# A nanobody against a methionine-rich loop of CopC

A methionine in a loop of the copper resistance protein CopC, from Neokomagataea, lies against leucine, serine and phenylalanine side chains of the starting nanobody. More methionines surround it, with a glutamine and acidic residues nearby. All structures and outcomes here come from a computer model's assessment of the interface, not from measurement.

Target sequence: MRTKIAILAASFVALSAAPSVQAHAKLLTETPAINASGTAPAQITLNFSEKLVPAFSRVMLKMVSMPGMDMPTPQDVTVKSSVSADGKSLVAVPAEALDAGKYVVEYRAVSVDTHTVKGTYMFTVQ

Starting nanobody: QVQLVESGGGLVQPGRSLRLSCAASGYLDLNRNVAWYRQAPGKQRELVASIFKSGTTAYADSVKGRFTISRDNGKNTVYLQMNSLKPEDTAVYYCNVRSRGYWGQGTQVTVSS

This is the structural model for those sequences.
Amino acid sequence: MRTKIAILAASFVALSAAPSVQAHAKLLTETPAINASGTAPAQITLNFSEKLVPAFSRVMLKMVSMPGMDMPTPQDVTVKSSVSADGKSLVAVPAEALDAGKYVVEYRAVSVDTHTVKGTYMFTVQ
Amino acid sequence: QVQLVESGGGLVQPGRSLRLSCAASGYLDLNRNVAWYRQAPGKQRELVASIFKSGTTAYADSVKGRFTISRDNGKNTVYLQMNSLKPEDTAVYYCNVRSRGYWGQGTQVTVSS
Repeated sequence: MRTKIAILAASFVALSAAPSVQAHAKLLTETPAINASGTAPAQITLNFSEKLVPAFSRVMLKMVSMPGMDMPTPQDVTVKSSVSADGKSLVAVPAEALDAGKYVVEYRAVSVDTHTVKGTYMFTVQ
Repeated sequence: QVQLVESGGGLVQPGRSLRLSCAASGYLDLNRNVAWYRQAPGKQRELVASIFKSGTTAYADSVKGRFTISRDNGKNTVYLQMNSLKPEDTAVYYCNVRSRGYWGQGTQVTVSS
């Protein structure tokens, strides 16, 4: 009469816990692009790899030249800086349409893991 | 509708001076970035002088040392003092708060012997 032997295989499931990746926000794309030249943008958008903390993340804009004239100092451009609804974009809306000239974007992005990324780049309005 | 109105142009001899005025109608406060532009016949409109909200001024190379932009906030008026005028300064002069948008009629400056 057949005896059924149940073999219990104890499988060790090695949970390879994904290491806690140090998640720095990286700038993935920007509009206007770095060193772009074109028409005046309605807004400046910086897209990041991680969610940002709105209170500590901002964009500043300065005008550094105008067509055919030297400027003695960079001029602050008033922008309203905010973080997008999905938390991954910094958006800066100029208070007034941008004049022709060269602009420096200065940004500070603080990810939700509290790491800070800073950078600058330029674009030109024709 | 708010407009900028230019005045003070005229016919002058080389080496003379003119003072242009830019006044705003309506609610536009000129305690902001304001610029003078000019357009000579057959040429594109060009930037001449700027005054920023900060009070900083900037000039085209062709007018630097001869022209002075200024603002009187009490009168809500921007000025262009044009000294040592040359025939090459002959143009219609416009003030504006943006490089694009509405342009008034401007004020004619003619520098001729």

Residues are numbered sequentially along each chain, without an antibody numbering scheme. That methionine is the target's M66, and its partners are the binder's L47, S50 and F52. On the polar side, binder S54 hydrogen bonds to target Q75, binder R32 forms a salt bridge with target E96, and binder S99 hydrogen bonds to target D99. Each variant is made from, and compared with, the best design so far, called the parent.

## Polar contacts around the methionines

The edit S54->T, in CDR2, ranks worse than the parent. Serine hydrogen bonds to target Q75, whereas the threonine variant has no reliably predicted pose. Threonine keeps the hydroxyl, so its extra methyl group may be hard to accommodate in these surroundings.

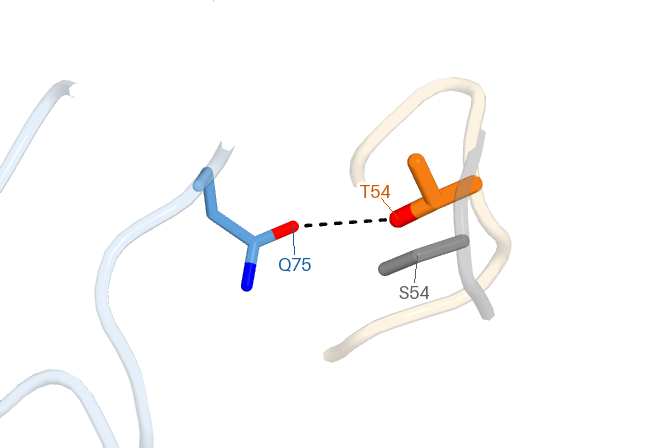
S54->T beside target Q75, with the old side chain in gray, the new one in orange and target residues in blue. Throughout, dashed lines are the polar contacts of just the one model drawn; the description keeps to bonds found in a majority of the models.

In CDR1, R32->H also ranks worse. The salt bridge to target E96 becomes a hydrogen bond from the shorter, mostly neutral histidine. Elsewhere, binder Y59 and K64 pick up target D70, while binder T56 loses target P72, binder A58 loses target M69, and binder S99 gives up its backbone hydrogen bond to target D99. The new contacts apparently fail to repay these losses and the missing charge pair.

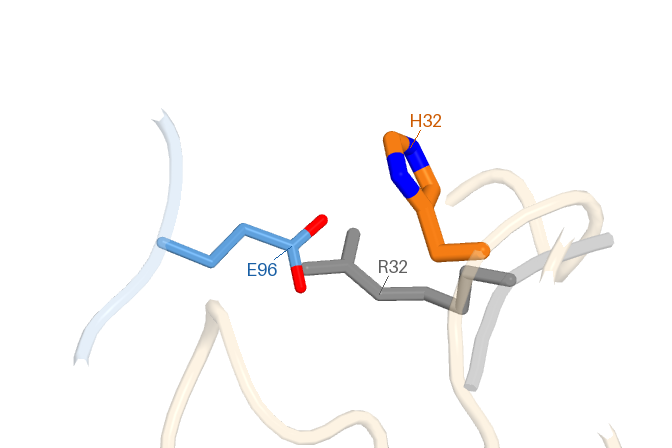
R32->H next to target E96.

Combining F52->D with S99->L gives a variant that ranks far worse. In the parent, F52 rests against target M66, M71 and Q75, and S99 hydrogen bonds to target D99; the variant cannot be placed with confidence. A carboxylate among methionines and a hydrocarbon beside an aspartate are both plausible mismatches, but their effects cannot be separated.

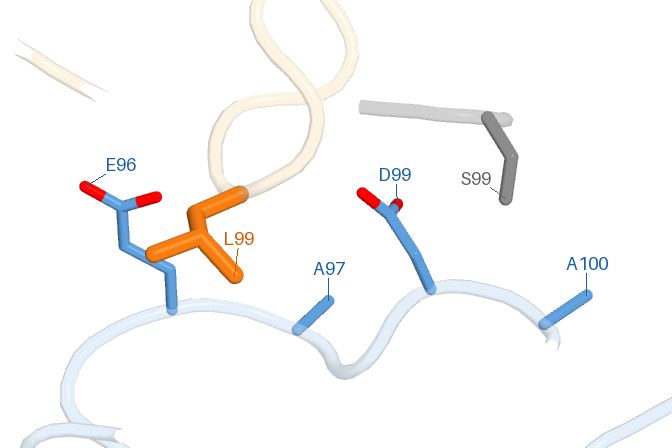
S99->L, with the variant laid onto the parent's pose, near target E96, A97, D99 and A100.

With T56->L, the design ranks worse. This CDR2 threonine lies against target P72 and Q75, and with leucine the pose becomes uncertain. The larger side chain may need more room than this spot offers.

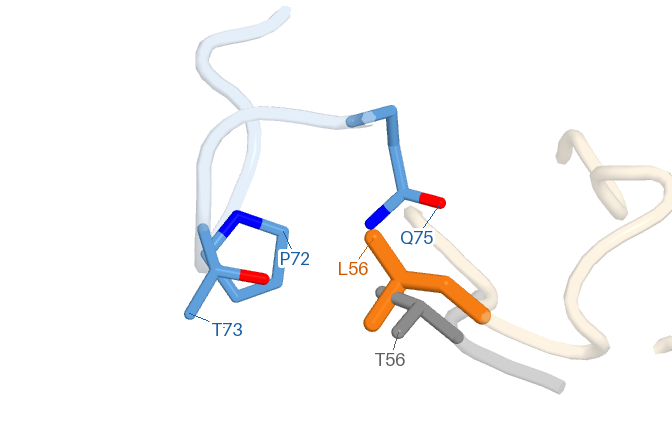
T56->L alongside target P72, T73 and Q75.

The R32->Y variant ranks below the parent. Arginine pairs with target E96, and no dependable pose emerges with tyrosine. Although tyrosine can donate a hydrogen bond, it lacks the positive charge that probably suits the glutamate.

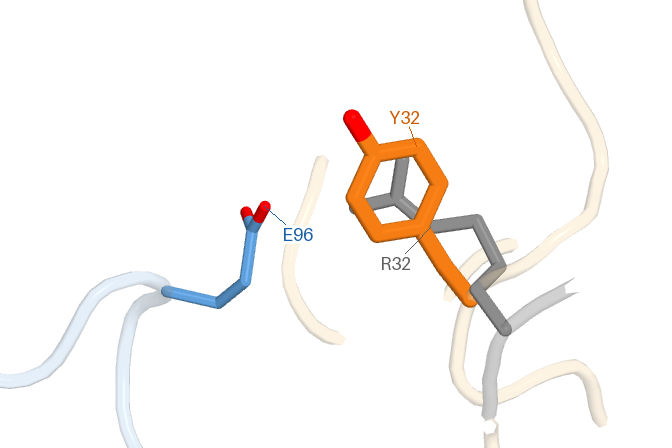
R32->Y beside target E96.

In CDR3, S99->V ranks worse. Serine makes backbone and side-chain hydrogen bonds with target D99, while the valine variant has no trustworthy placement. Trading a hydroxyl for a branched hydrocarbon is likely unfavorable beside an acidic residue.

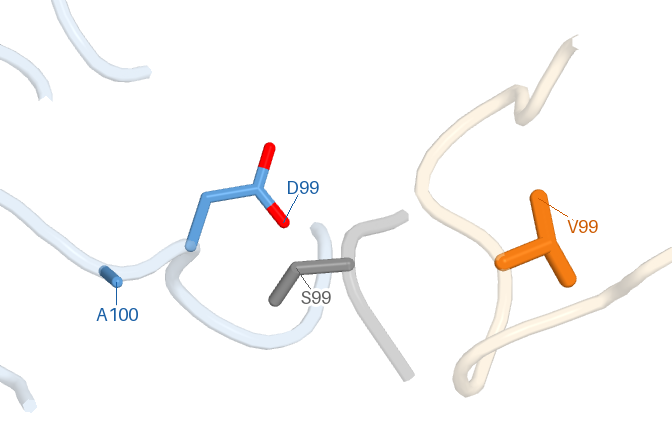
S99->V, superimposed on the parent's pose, near target D99 and A100.

Reversing a charge with R32->E makes the design rank far worse. The salt-bridge partner of target E96 is now itself an acid, and the prediction settles on no clear pose. Histidine, tyrosine and glutamate together suggest an electrostatic explanation: removing the positive charge is costly, and introducing repulsion costs more.

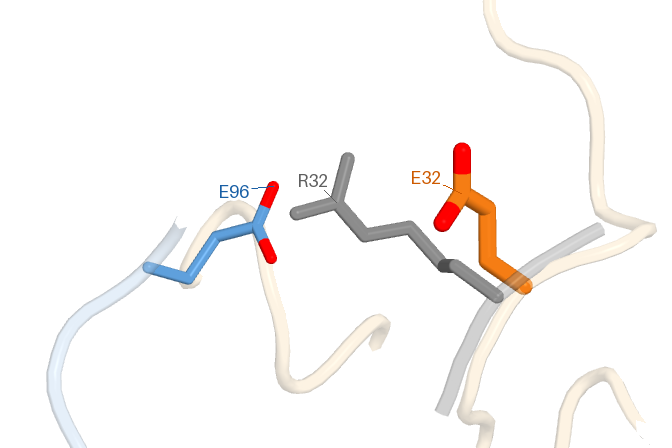
R32->E with target E96.

## CDR2 and the methionine-rich loop

The paired edits S50->N and T57->P rank better, and both are carried forward. Asparagine lies against target M66, as serine did. Threonine only grazed target P72, and proline grazes both P72 and D70.

The clearer changes occur elsewhere. Binder Y59 gains a backbone-to-backbone hydrogen bond with target D70, and binder K64 settles against the same aspartate. Binder S99 loses its backbone hydrogen bond to target D99 but comes to rest on target E96. Proline restricts the backbone and might favor this arrangement, though neither edit is tested alone and the credit belongs to the pair.

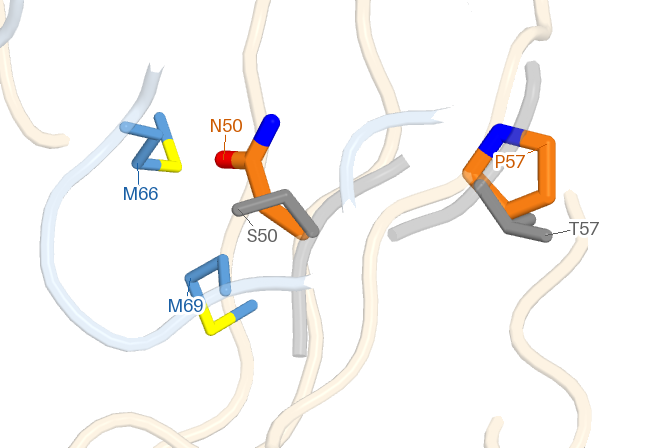
S50->N and T57->P, shown with target M66 and M69.

On this new parent, T56->G ranks better and is kept. Threonine pressed against target P72 and Q75, whereas glycine merely brushes Q75, so the contacts alone do not explain the gain. Glycine may relieve crowding or allow a backbone shape that suits the neighboring proline. Crowding would also fit the earlier result with leucine.

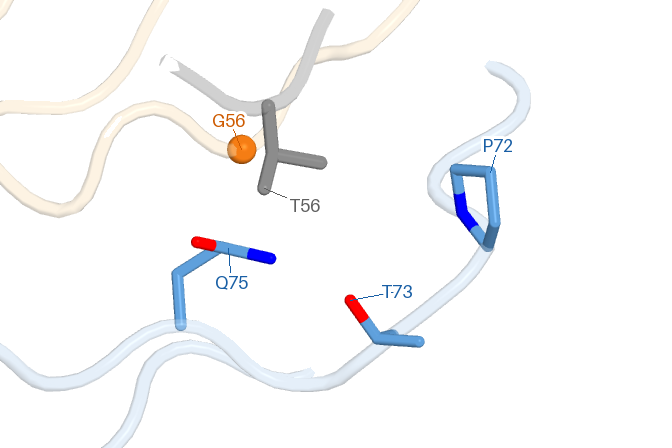
T56->G near target P72, T73 and Q75.

The edit F52->R ranks far worse. The parent's phenylalanine nestles among target M63, M66, M71 and Q75, and the arginine variant yields no convincing pose. Flexible, sulfur-containing methionine side chains fit well around aromatic rings but offer little to a charge. That reading also fits the earlier variant containing F52->D.

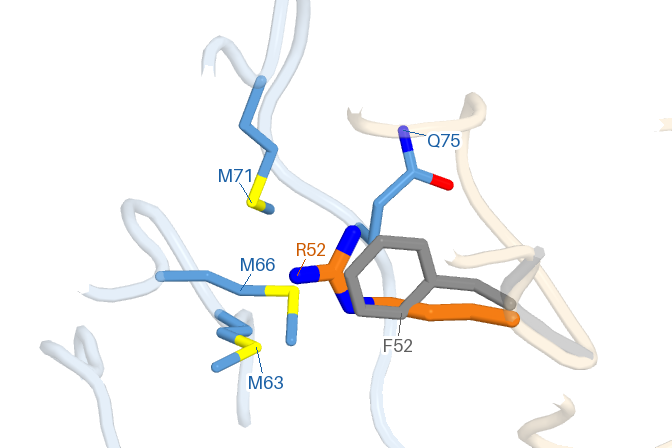
F52->R, laid onto the parent's pose, among target M63, M66, M71 and Q75.

## CDR3 and the acidic patch

A far worse ranking follows R98->F. In the parent, this arginine forms a salt bridge with target D99; with phenylalanine, the binder's position is unresolved. An aromatic ring seems suited to the methionines, but here it cannot replace a partner for the carboxylate.

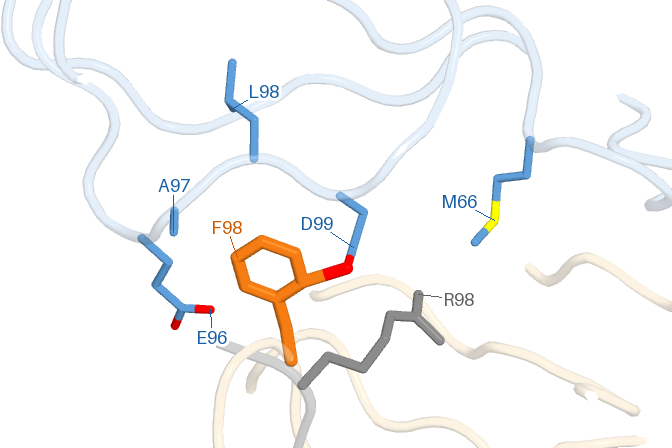
R98->F with target M66, E96, A97, L98 and D99.

## The CDR2 tip and its neighbors

Applied to the current parent, S54->T ranks better and is carried forward. Threonine preserves the hydrogen bond to target Q75 and adds contact with target D76. The same edit ranked worse in the starting design, which lacked N50, G56 and P57. Nearby G56 may make room for the methyl group, although no variant isolates that effect. An edit's value can therefore reverse when its neighbors change.

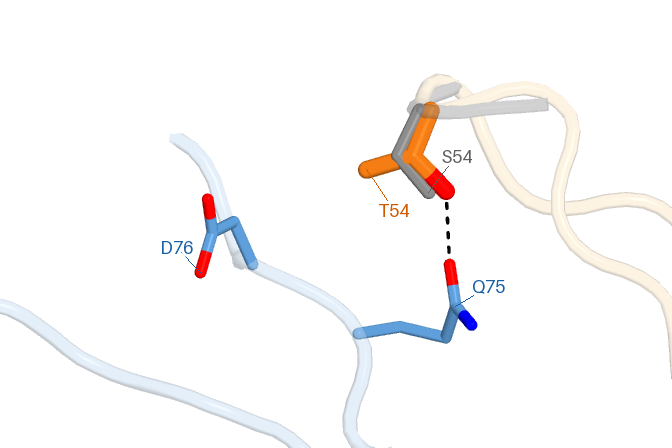
S54->T beside target Q75 and D76.

At the same position, T54->N ranks far worse. The hydrogen bond to target Q75 and the close fit against target D76 both fade to glancing contacts, and added packing of binder R98 on target D99 does not compensate. Polarity alone seems insufficient, perhaps because asparagine holds its hydrogen-bonding groups farther from the backbone than serine or threonine does.

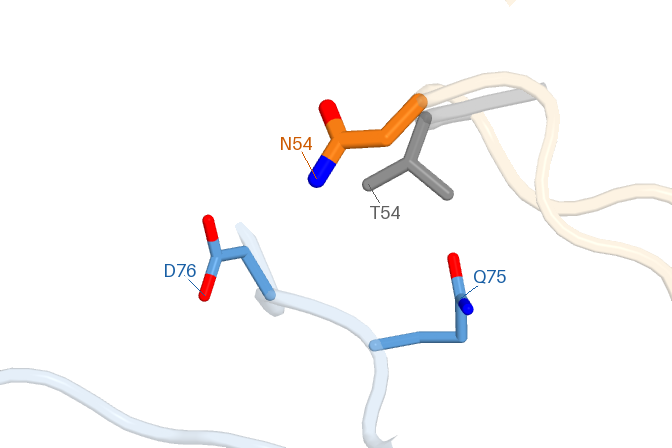
T54->N next to target Q75 and D76.

Together, R32->Y and Y59->R rank worse. Tyrosine at 32 touches target E96 but cannot form the salt bridge. Arginine at 59 keeps the bond to target D70, as is reasonable for a contact between backbones. Binder N33 also loses its hydrogen bond to target D99, while binder R98 gains packing there. Since R32->Y alone ranked worse earlier, it is a likely contributor, and the effect of Y59->R remains unknown.

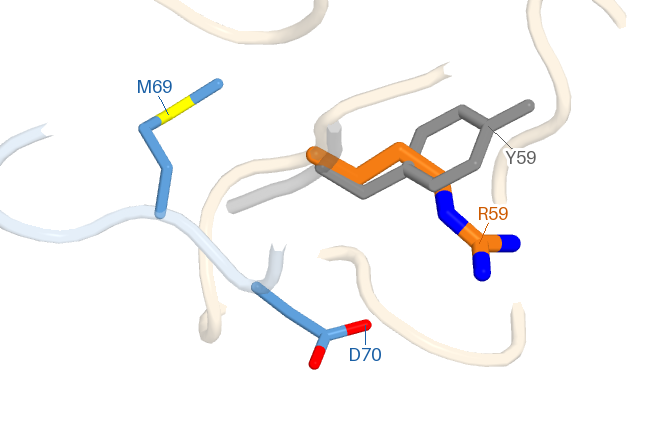
Y59->R near target M69 and D70.

The CDR1 edit D29->S leaves the ranking about level, and the parent is retained. Neither side chain makes a lasting contact with the target, which probably explains the indifference. Binder R98 again gains packing on target D99, without evident benefit.

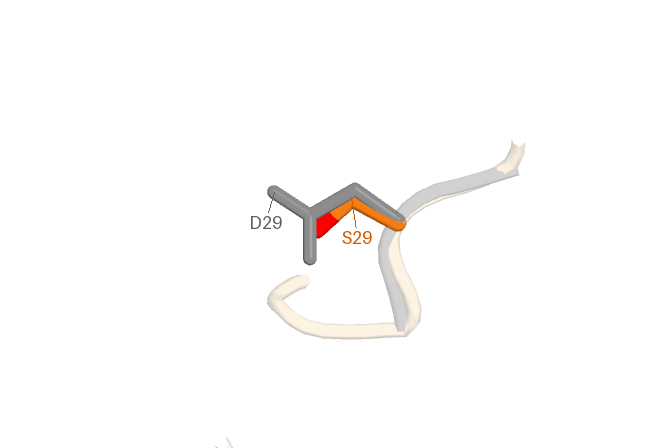
D29->S, with no target residue close enough to be drawn.

With K53->L, the variant ranks far worse. Lysine only skims target T78, yet the leucine variant has no reliable pose. So slight a contact does not explain so large a drop. The lysine may help through longer-range attraction to this acidic site, or by supporting the shape of CDR2.

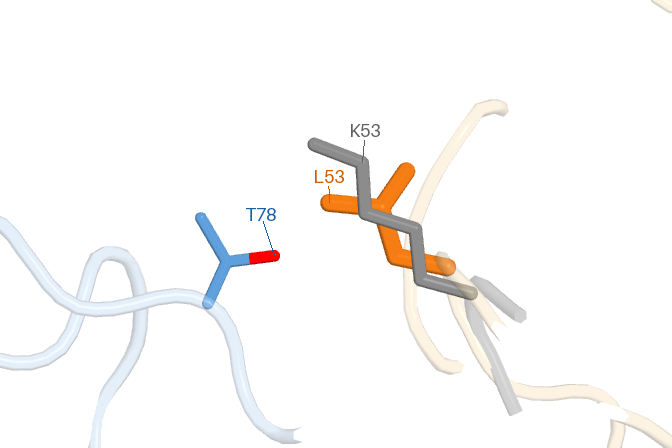
K53->L beside target T78.

## The whole interface

The best design carries S50->N, S54->T, T56->G and T57->P. It ranks far better than the starting nanobody, and its interface is predicted with confidence.

Final nanobody: QVQLVESGGGLVQPGRSLRLSCAASGYLDLNRNVAWYRQAPGKQRELVANIFKTGGPAYADSVKGRFTISRDNGKNTVYLQMNSLKPEDTAVYYCNVRSRGYWGQGTQVTVSS

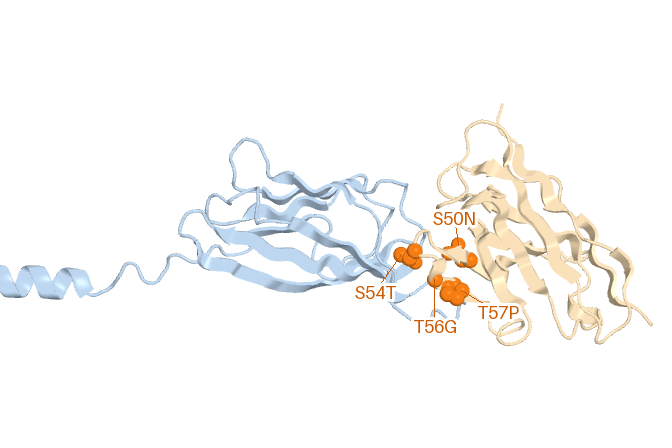
The final complex, with the target in pale blue, the binder in pale orange and the side chains that differ from the start as orange spheres.

The predictions favor a largely nonpolar cover for the target's methionines. The binder's aromatic F52 meets target M63, M66 and M71, supported by binder L47, N50 and A58. The acidic patch calls for positive and hydrogen-bonding side chains: binder R32 and R100 pair with target E96, and binder R98 with target D99, while binder S99 and N33 hydrogen bond to those respective acids. Target D70 is held by the binder's K64 and the backbone of its Y59.

Within CDR2, the favored combination is asparagine at 50 with proline at 57, glycine at 56 and, in that setting, threonine at 54 to engage target Q75 and D76. For stronger predicted binding, the things to avoid in the binder are a charge at 52, loss of the positive residue at 32, 53 or 98, leucine at 56, asparagine at 54 and a hydrophobic side chain at 99.